# Side-chain replacements in a minibinder against endoribonuclease YbeY

The starting design is a 92-residue minibinder of helices and strands, modelled against a partly helical surface of endoribonuclease YbeY from Betaproteobacteria. Every structure and binding outcome described here is computed rather than measured.

Target sequence: MSKAKLELTVQQSESWPGLPTKRDIRRWILASLLEDANVTVRLIDEDEGRELNRYFRDRNKATNVLTFPYGETTPLSADIALCIPVIRGEAKKQNKTFHDHFAHLCVHATLHFQDFSHEEDAEREIMEGMEIDILEKMGIPNPYEQDFESNPT

Starting design: QIEVIKDKRIRKILKRLKVEKISDNSLSVEALLNIKGKEHEVSFKVSIKKDGDRKEIRIKPDGVLAKLFAVWFLMDQLGDKLQLARVVFEKQ

Folding the sequences together gives this model.
Amino acid sequence: MSKAKLELTVQQSESWPGLPTKRDIRRWILASLLEDANVTVRLIDEDEGRELNRYFRDRNKATNVLTFPYGETTPLSADIALCIPVIRGEAKKQNKTFHDHFAHLCVHATLHFQDFSHEEDAEREIMEGMEIDILEKMGIPNPYEQDFESNPT
Amino acid sequence: QIEVIKDKRIRKILKRLKVEKISDNSLSVEALLNIKGKEHEVSFKVSIKKDGDRKEIRIKPDGVLAKLFAVWFLMDQLGDKLQLARVVFEKQ
Repeated sequence: MSKAKLELTVQQSESWPGLPTKRDIRRWILASLLEDANVTVRLIDEDEGRELNRYFRDRNKATNVLTFPYGETTPLSADIALCIPVIRGEAKKQNKTFHDHFAHLCVHATLHFQDFSHEEDAEREIMEGMEIDILEKMGIPNPYEQDFESNPT
Repeated sequence: QIEVIKDKRIRKILKRLKVEKISDNSLSVEALLNIKGKEHEVSFKVSIKKDGDRKEIRIKPDGVLAKLFAVWFLMDQLGDKLQLARVVFEKQ
């Protein structure tokens, strides 16, 4: 009744074992939305990820997530491309479950397409704080596991 | 009404907070943030009005960093109420 309204489409051209459900993805995106949105999540392989990153970010390697906002008016429209092999590799390297890492990237991408910049250090710090708070409410551990402060005693 | 800030990460960066009531349903917020050794002044205005059965929260931030902090600050102060409201960002 009073939550942001989300129209979600999930696309994939191949089958991947152990993917989060559409319901999971919807939950993570909704937790991060402040405005109504139409979102397409596309699950991609490394080749497509490299191609998209090359064309749109001028980089010759696959990356975990790319966001493509379209327009600035409500309802927001955005595409989120998630590169499954890269995300799996990162989760393993960072000692995270695939599920938790996927959730974090959904929250991150959703904040990003709402025009929450993180190019500057100060912006990044605040955005990470918001991500931690959103994920914590859903029972997902702090993805940044860094403790920059000394132990309070 | 402003409550004690609950988020320890916000408390750590927040050096000064000034909240002024503009009207019965609006506030002006000014904050001094210390992030990684650099000070940042941010300001934003918040107003609440009824929009049928919902509340509309309007935020007028003074720049990108102010927009980010306003949302994080309001998440701390309002919790789930922020997501139950219709949030609108006003341009400068």

The binder's second helix forms the centre of the interface. Its Leu65, Leu68, Phe69, Val71, Trp72 and Met75 cover a largely nonpolar patch that includes target Leu34, Phe116, Ile126, Met130 and Ile134. Around this patch, binder Arg9, Lys67 and Asp80 form salt bridges with target Asp133, Asp115 and Lys137, respectively. The binder's fourth strand reaches the target's N-terminus, and its fifth lies against target Leu34.

## 1. Leucine in place of Ile13

With leucine in place of binder Ile13, the mutant's predicted binding parallels that of the starting design. This first-helix position has no steady target contact as isoleucine, whereas leucine reaches target Glu125. A nonpolar touch on a charged residue probably offers little, and the starting design remains the running best.

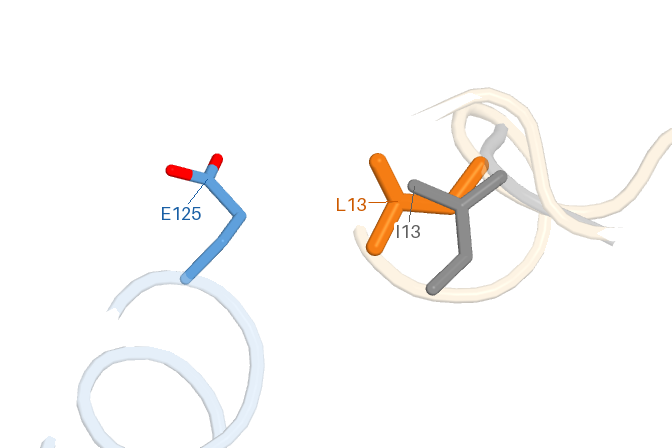
Leucine (orange) in place of Ile13 (gray), with target Glu125 (blue). Only one of the repeated predictions is pictured each time, with dashes for its possible hydrogen bonds; a bond that most other predictions lack is treated as absent in the text.

## 2. Valine in place of Trp72

With valine in place of binder Trp72, predicted binding weakens sharply. Tryptophan extends from the central helix across target Ile126, Gly129 and Met130 and hydrogen-bonds to Asp133, while valine reaches only Met130. Binder Phe69 and Met75 also lose contacts, and gains elsewhere do not compensate. The broad indole ring likely fills the space over the target's glycine, which valine is too short to do.

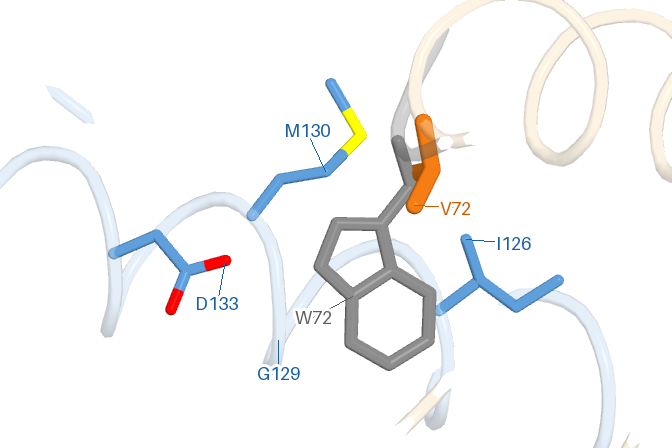
Valine in place of Trp72, with target Ile126, Gly129, Met130 and Asp133.

## 3. Isoleucine in place of Leu68

With isoleucine in place of binder Leu68, the modelled complex seems more loosely bound. Both isomers touch target Phe116, Glu123 and Ile126, so the contacts do not explain the loss. Branching next to the backbone may fit this helical site poorly.

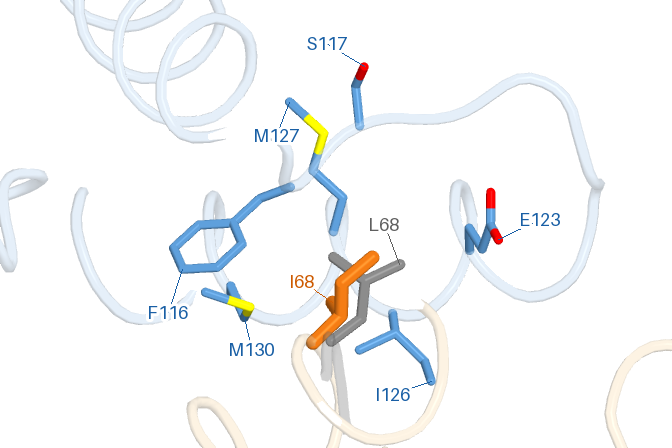
Isoleucine in place of Leu68, with target Phe116, Glu123, Ile126 and their neighbours.

## 4. Arginine in place of Lys67

Weaker binding is computed for arginine in place of binder Lys67. From the central helix, lysine pairs with target Asp115, hydrogen-bonds to the backbone of Gln114 and lies against Phe116. Arginine keeps the charge but only grazes target Gln114 and Asp115, suggesting that the shape of the charged group also matters.

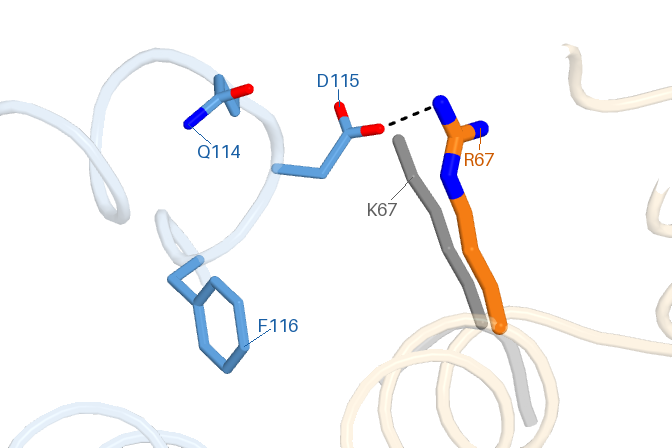
Arginine in place of Lys67, with target Gln114, Asp115 and Phe116.

## 5. Glutamine in place of Val64

The mutant with glutamine in place of binder Val64 outperforms the running best in predicted binding. Valine, early in the central helix, touches only target Glu123. Glutamine keeps that contact and adds hydrogen bonds to target Ser117 and the backbone of Asp115, so its longer, polar side chain appears to suit this loop. Binder Lys67 also gains a bond to that backbone, and binder Leu84 meets target Met1. This mutant becomes the running best.

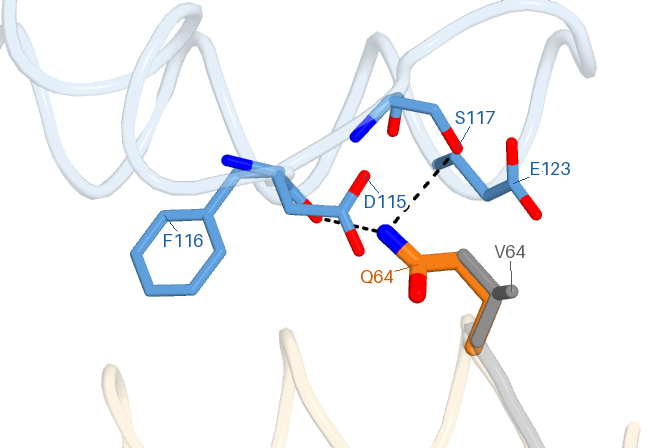
Glutamine in place of Val64, with target Asp115, Phe116, Ser117 and Glu123.

## 6. Leucine in place of Arg9, lysine in place of Arg54

With leucine in place of binder Arg9 and lysine in place of Arg54, predicted binding weakens. In the first helix, leucine retains the contact with target Ile132 but cannot form arginine's salt bridges to Asp133 and Glu136. On the fourth strand, Arg54 pairs with target Asp36 in the running best, whereas lysine scarcely reaches it. Binder Asp80 also loses its bridge to target Lys137. Lost charge pairing is a plausible cause, though neither replacement is isolated.

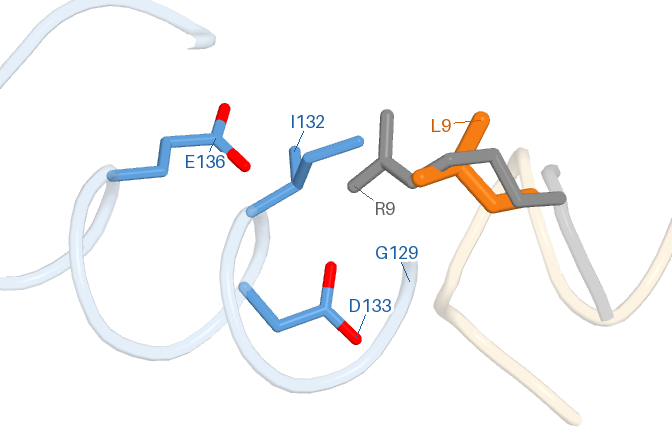
Leucine in place of Arg9, with target Gly129, Ile132, Asp133 and Glu136.

## 7. Threonine in place of Arg54, phenylalanine in place of Trp72

With threonine in place of binder Arg54 and phenylalanine in place of Trp72, the modelled complex seems more loosely bound. Threonine gives up the bridge to target Asp36 and finds no steady partner. Phenylalanine still covers target Ile126, Gly129 and Met130, but lacks the ring NH that bonds to Asp133. Binder Arg9 and Asp80 also lose bridges to target Asp133 and Lys137, so the cost may be spread over several polar contacts.

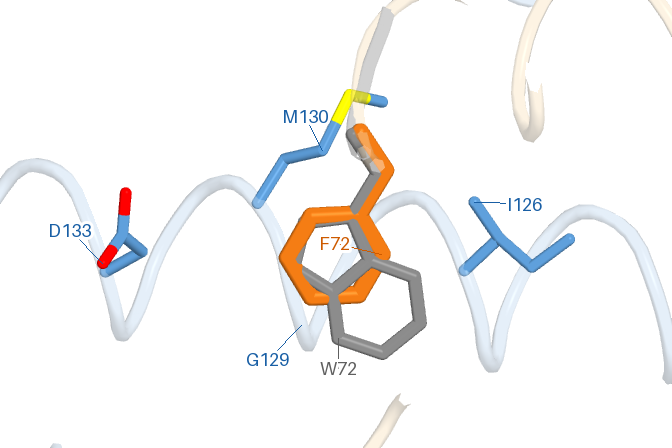
Phenylalanine in place of Trp72, with target Ile126, Gly129, Met130 and Asp133.

## 8. Tyrosine in place of Lys67, leucine in place of Met75

Much weaker binding is computed for tyrosine in place of binder Lys67 together with leucine in place of Met75. Tyrosine stays against target Phe116 and bonds to the backbone of Gln114, but forfeits the salt bridge to Asp115. Methionine rests on target Met130 and Ile134, whereas the shorter leucine only brushes Met130 and Lys137. Loosening the central helix at separate points may explain the size of the loss.

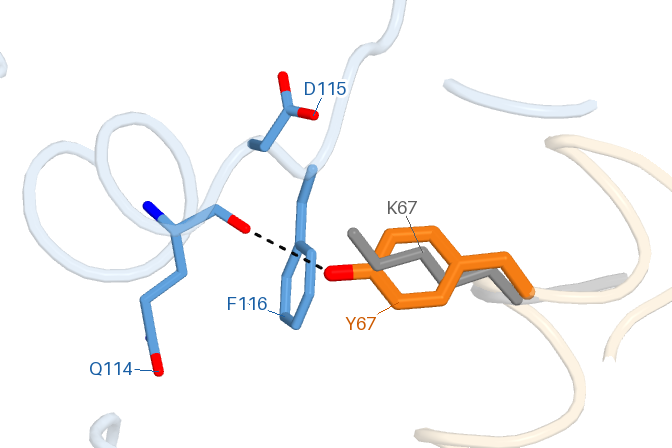
Tyrosine in place of Lys67, with target Gln114, Asp115 and Phe116.

## 9. Glutamate in place of Arg54

With glutamate in place of binder Arg54, predicted binding parallels that of the running best. The reversed charge exchanges a salt bridge with target Asp36 for one with target Lys3, while binder Gln64 and Lys67 shed some contact. This edge of the target apparently offers a partner for either charge. The replacement is not carried forward.

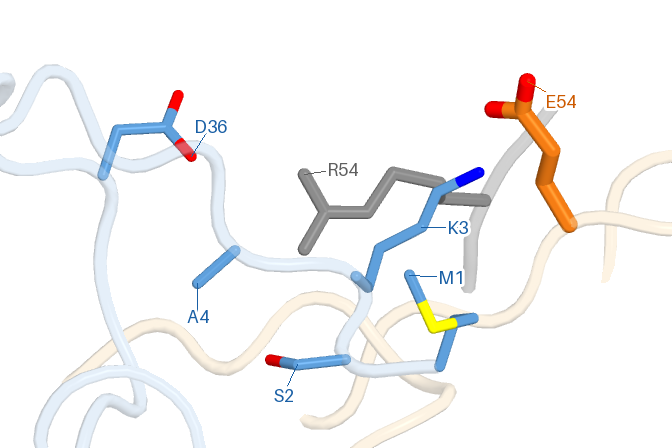
Glutamate in place of Arg54, with target Met1 to Ala4 and Asp36.

## 10. Phenylalanine in place of Lys55

With phenylalanine in place of binder Lys55, predicted binding improves. The fourth-strand lysine has no steady target contact, whereas the aromatic ring finds a nonpolar partner in target Met1. Binder Arg54 now touches target Ser2, and binder Val87 forms a backbone-to-backbone hydrogen bond with target Leu34, although binder Gln83 releases the backbone of target Leu30 and Ala31. The gain may come from this resettling as well as from the ring's own contact. The mutant, which retains Gln64, becomes the running best.

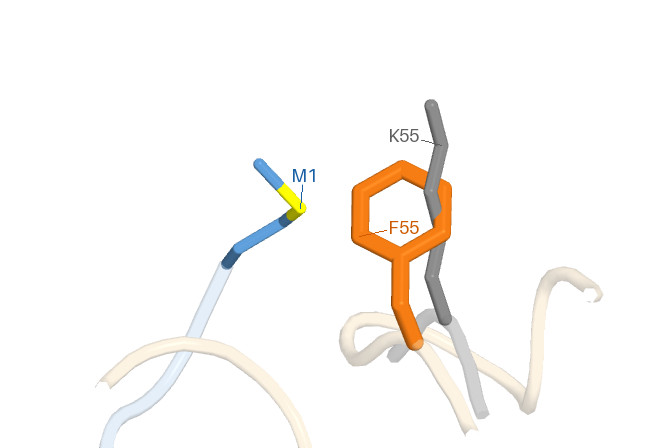
Phenylalanine in place of Lys55, with target Met1.

## 11. Tyrosine in place of Phe89

With tyrosine in place of binder Phe89, the modelled complex seems about as tightly bound. The fifth-strand ring stays on target Phe116 but leaves Leu34, which suggests some tolerance at this position. The running best keeps phenylalanine.

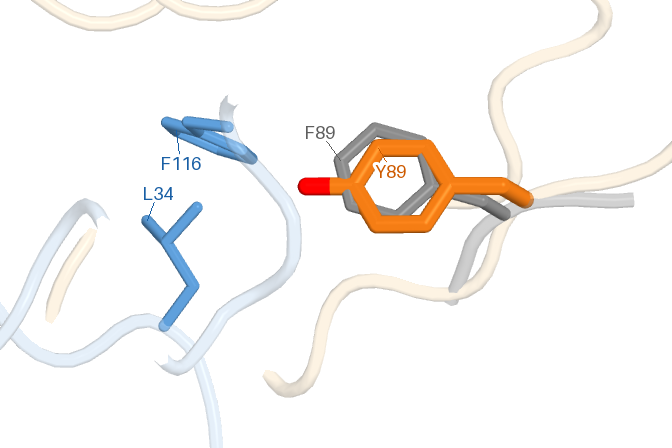
Tyrosine in place of Phe89, with target Leu34 and Phe116.

## 12. Valine in place of Gln64 and of Trp72

Much weaker binding is computed for valine in place of both Gln64 and Trp72 of the binder. Position 64 loses its hydrogen bonds to target Asp115 and Ser117, and position 72 again keeps only target Met130. Binder Phe69 also withdraws from target Ile126. Both replacements probably contribute, since valine fares worse at each position in the earlier single comparisons.

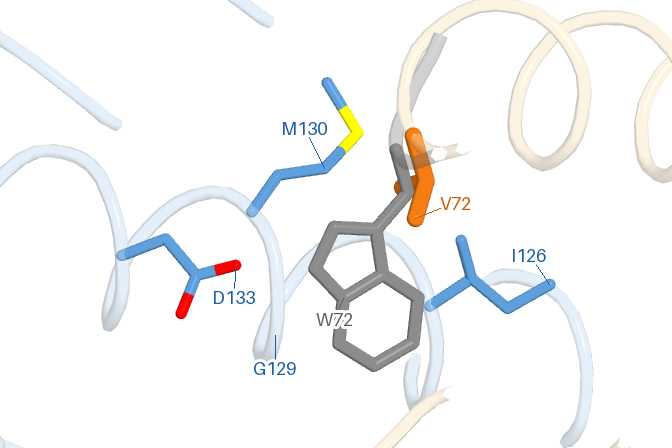
Valine in place of Trp72, with target Ile126, Gly129, Met130 and Asp133.

## 13. Methionine in place of Arg54, valine in place of Leu84

The mutant with methionine in place of binder Arg54 and valine in place of Leu84 underperforms the running best in predicted binding. Uncharged methionine loses the contacts with target Ser2 and Asp36. In the third helix, the shorter valine leaves target Met1 and only skims Lys3. The backbone bond between binder Val87 and target Leu34 also disappears, so the replacements together seem to loosen this edge of the interface.

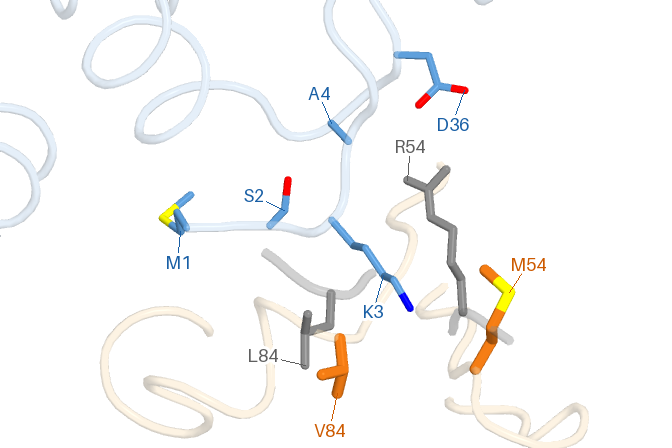
Methionine in place of Arg54 and valine in place of Leu84, with target Met1 to Ala4 and Asp36.

## 14. Tyrosine in place of Lys67, phenylalanine in place of Met75

With tyrosine in place of binder Lys67 and phenylalanine in place of Met75, predicted binding weakens sharply. Tyrosine touches target Phe116 but loses the salt bridge and backbone bond to Asp115. Phenylalanine preserves methionine's contacts and adds target Ser32, Leu34 and a backbone hydrogen bond to Lys137. Both Tyr67 mutants thus fare badly whether position 75 gains or loses contacts. This points to the loss of lysine, although tyrosine is never tested alone.

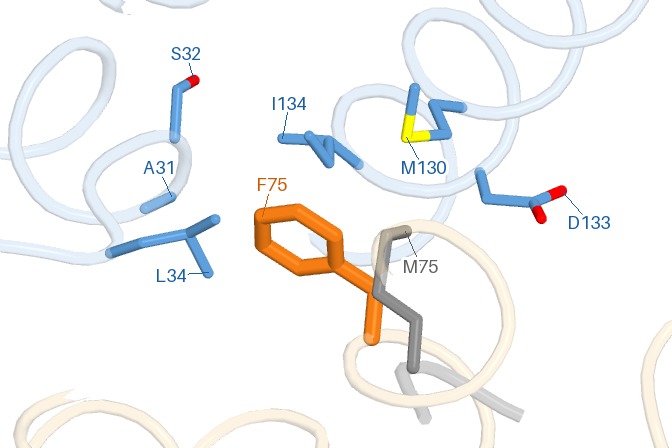
Phenylalanine in place of Met75, with target Ser32, Leu34, Met130, Ile134 and their neighbours.

## 15. Asparagine in place of Asp7, glutamine in place of Leu68

With asparagine in place of binder Asp7 and glutamine in place of Leu68, the modelled complex seems more tightly bound. In a binder loop, asparagine turns a like-charge approach to target Asp133 into a hydrogen bond. Glutamine gives up leucine's contacts with target Ile126 and Met130, but stays against Phe116 and bonds to the backbone of Ser117 and Glu123. Binder Lys67 and Phe89 leave target Phe116. Relieved repulsion, new hydrogen bonds or both may account for the gain, and the replacements are carried forward together.

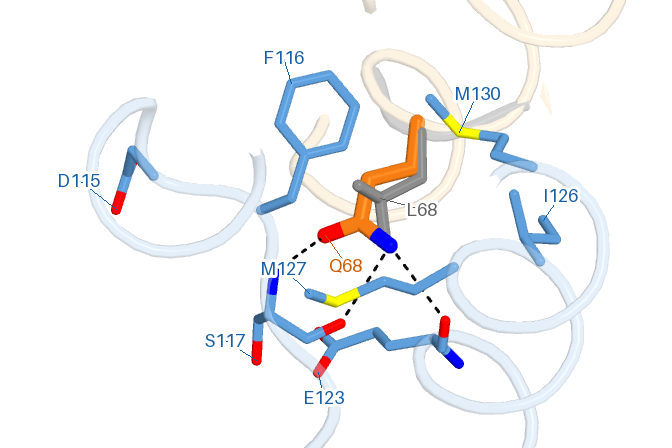
Glutamine in place of Leu68, with target Phe116, Ser117, Glu123, Ile126 and their neighbours.

## The final design and what the target favours

The best design overall is mutant 15, which differs from the start by Asn7, Phe55, Gln64 and Gln68 and is predicted to bind far better.

Final design: QIEVIKNKRIRKILKRLKVEKISDNSLSVEALLNIKGKEHEVSFKVSIKKDGDRFEIRIKPDGQLAKQFAVWFLMDQLGDKLQLARVVFEKQ

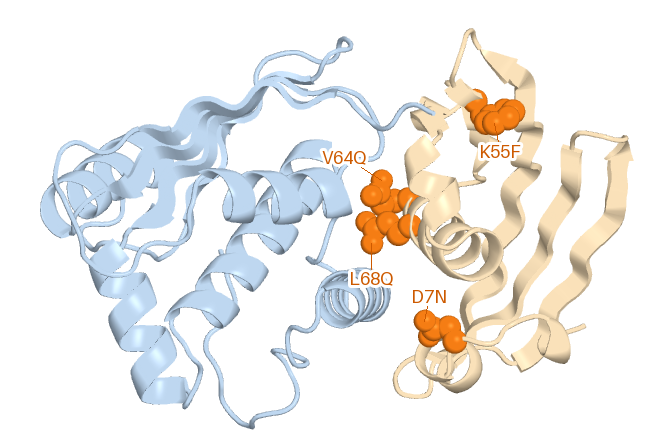
The final complex, with the target pale blue, the binder pale orange and the side chains that differ from the start as orange spheres.

The predictions favour a central helix that covers the target's nonpolar patch and bonds to its polar rim. Binder position 72 does best with tryptophan, which spans target Ile126, Gly129 and Met130 and reaches Asp133, flanked by the binder's nonpolar Leu65, Phe69, Val71 and Met75. The target loop from Asp115 to Ser117 favours lysine at binder position 67 and glutamine at 64. Glutamine at 68 is favoured in combination with a neutral asparagine at 7.

At the periphery, the predictions favour phenylalanine at binder position 55, although its contact with target Met1 does not persist in the final model. Binder position 54 accepts arginine or glutamate, each with a charged partner in reach, and the best design retains the salt bridges of its Arg9 and Asp80. The predictions argue against valine at 72, isoleucine at 68, and arginine or probably tyrosine at 67. Within this helix, even a chemically conservative replacement can cost predicted affinity.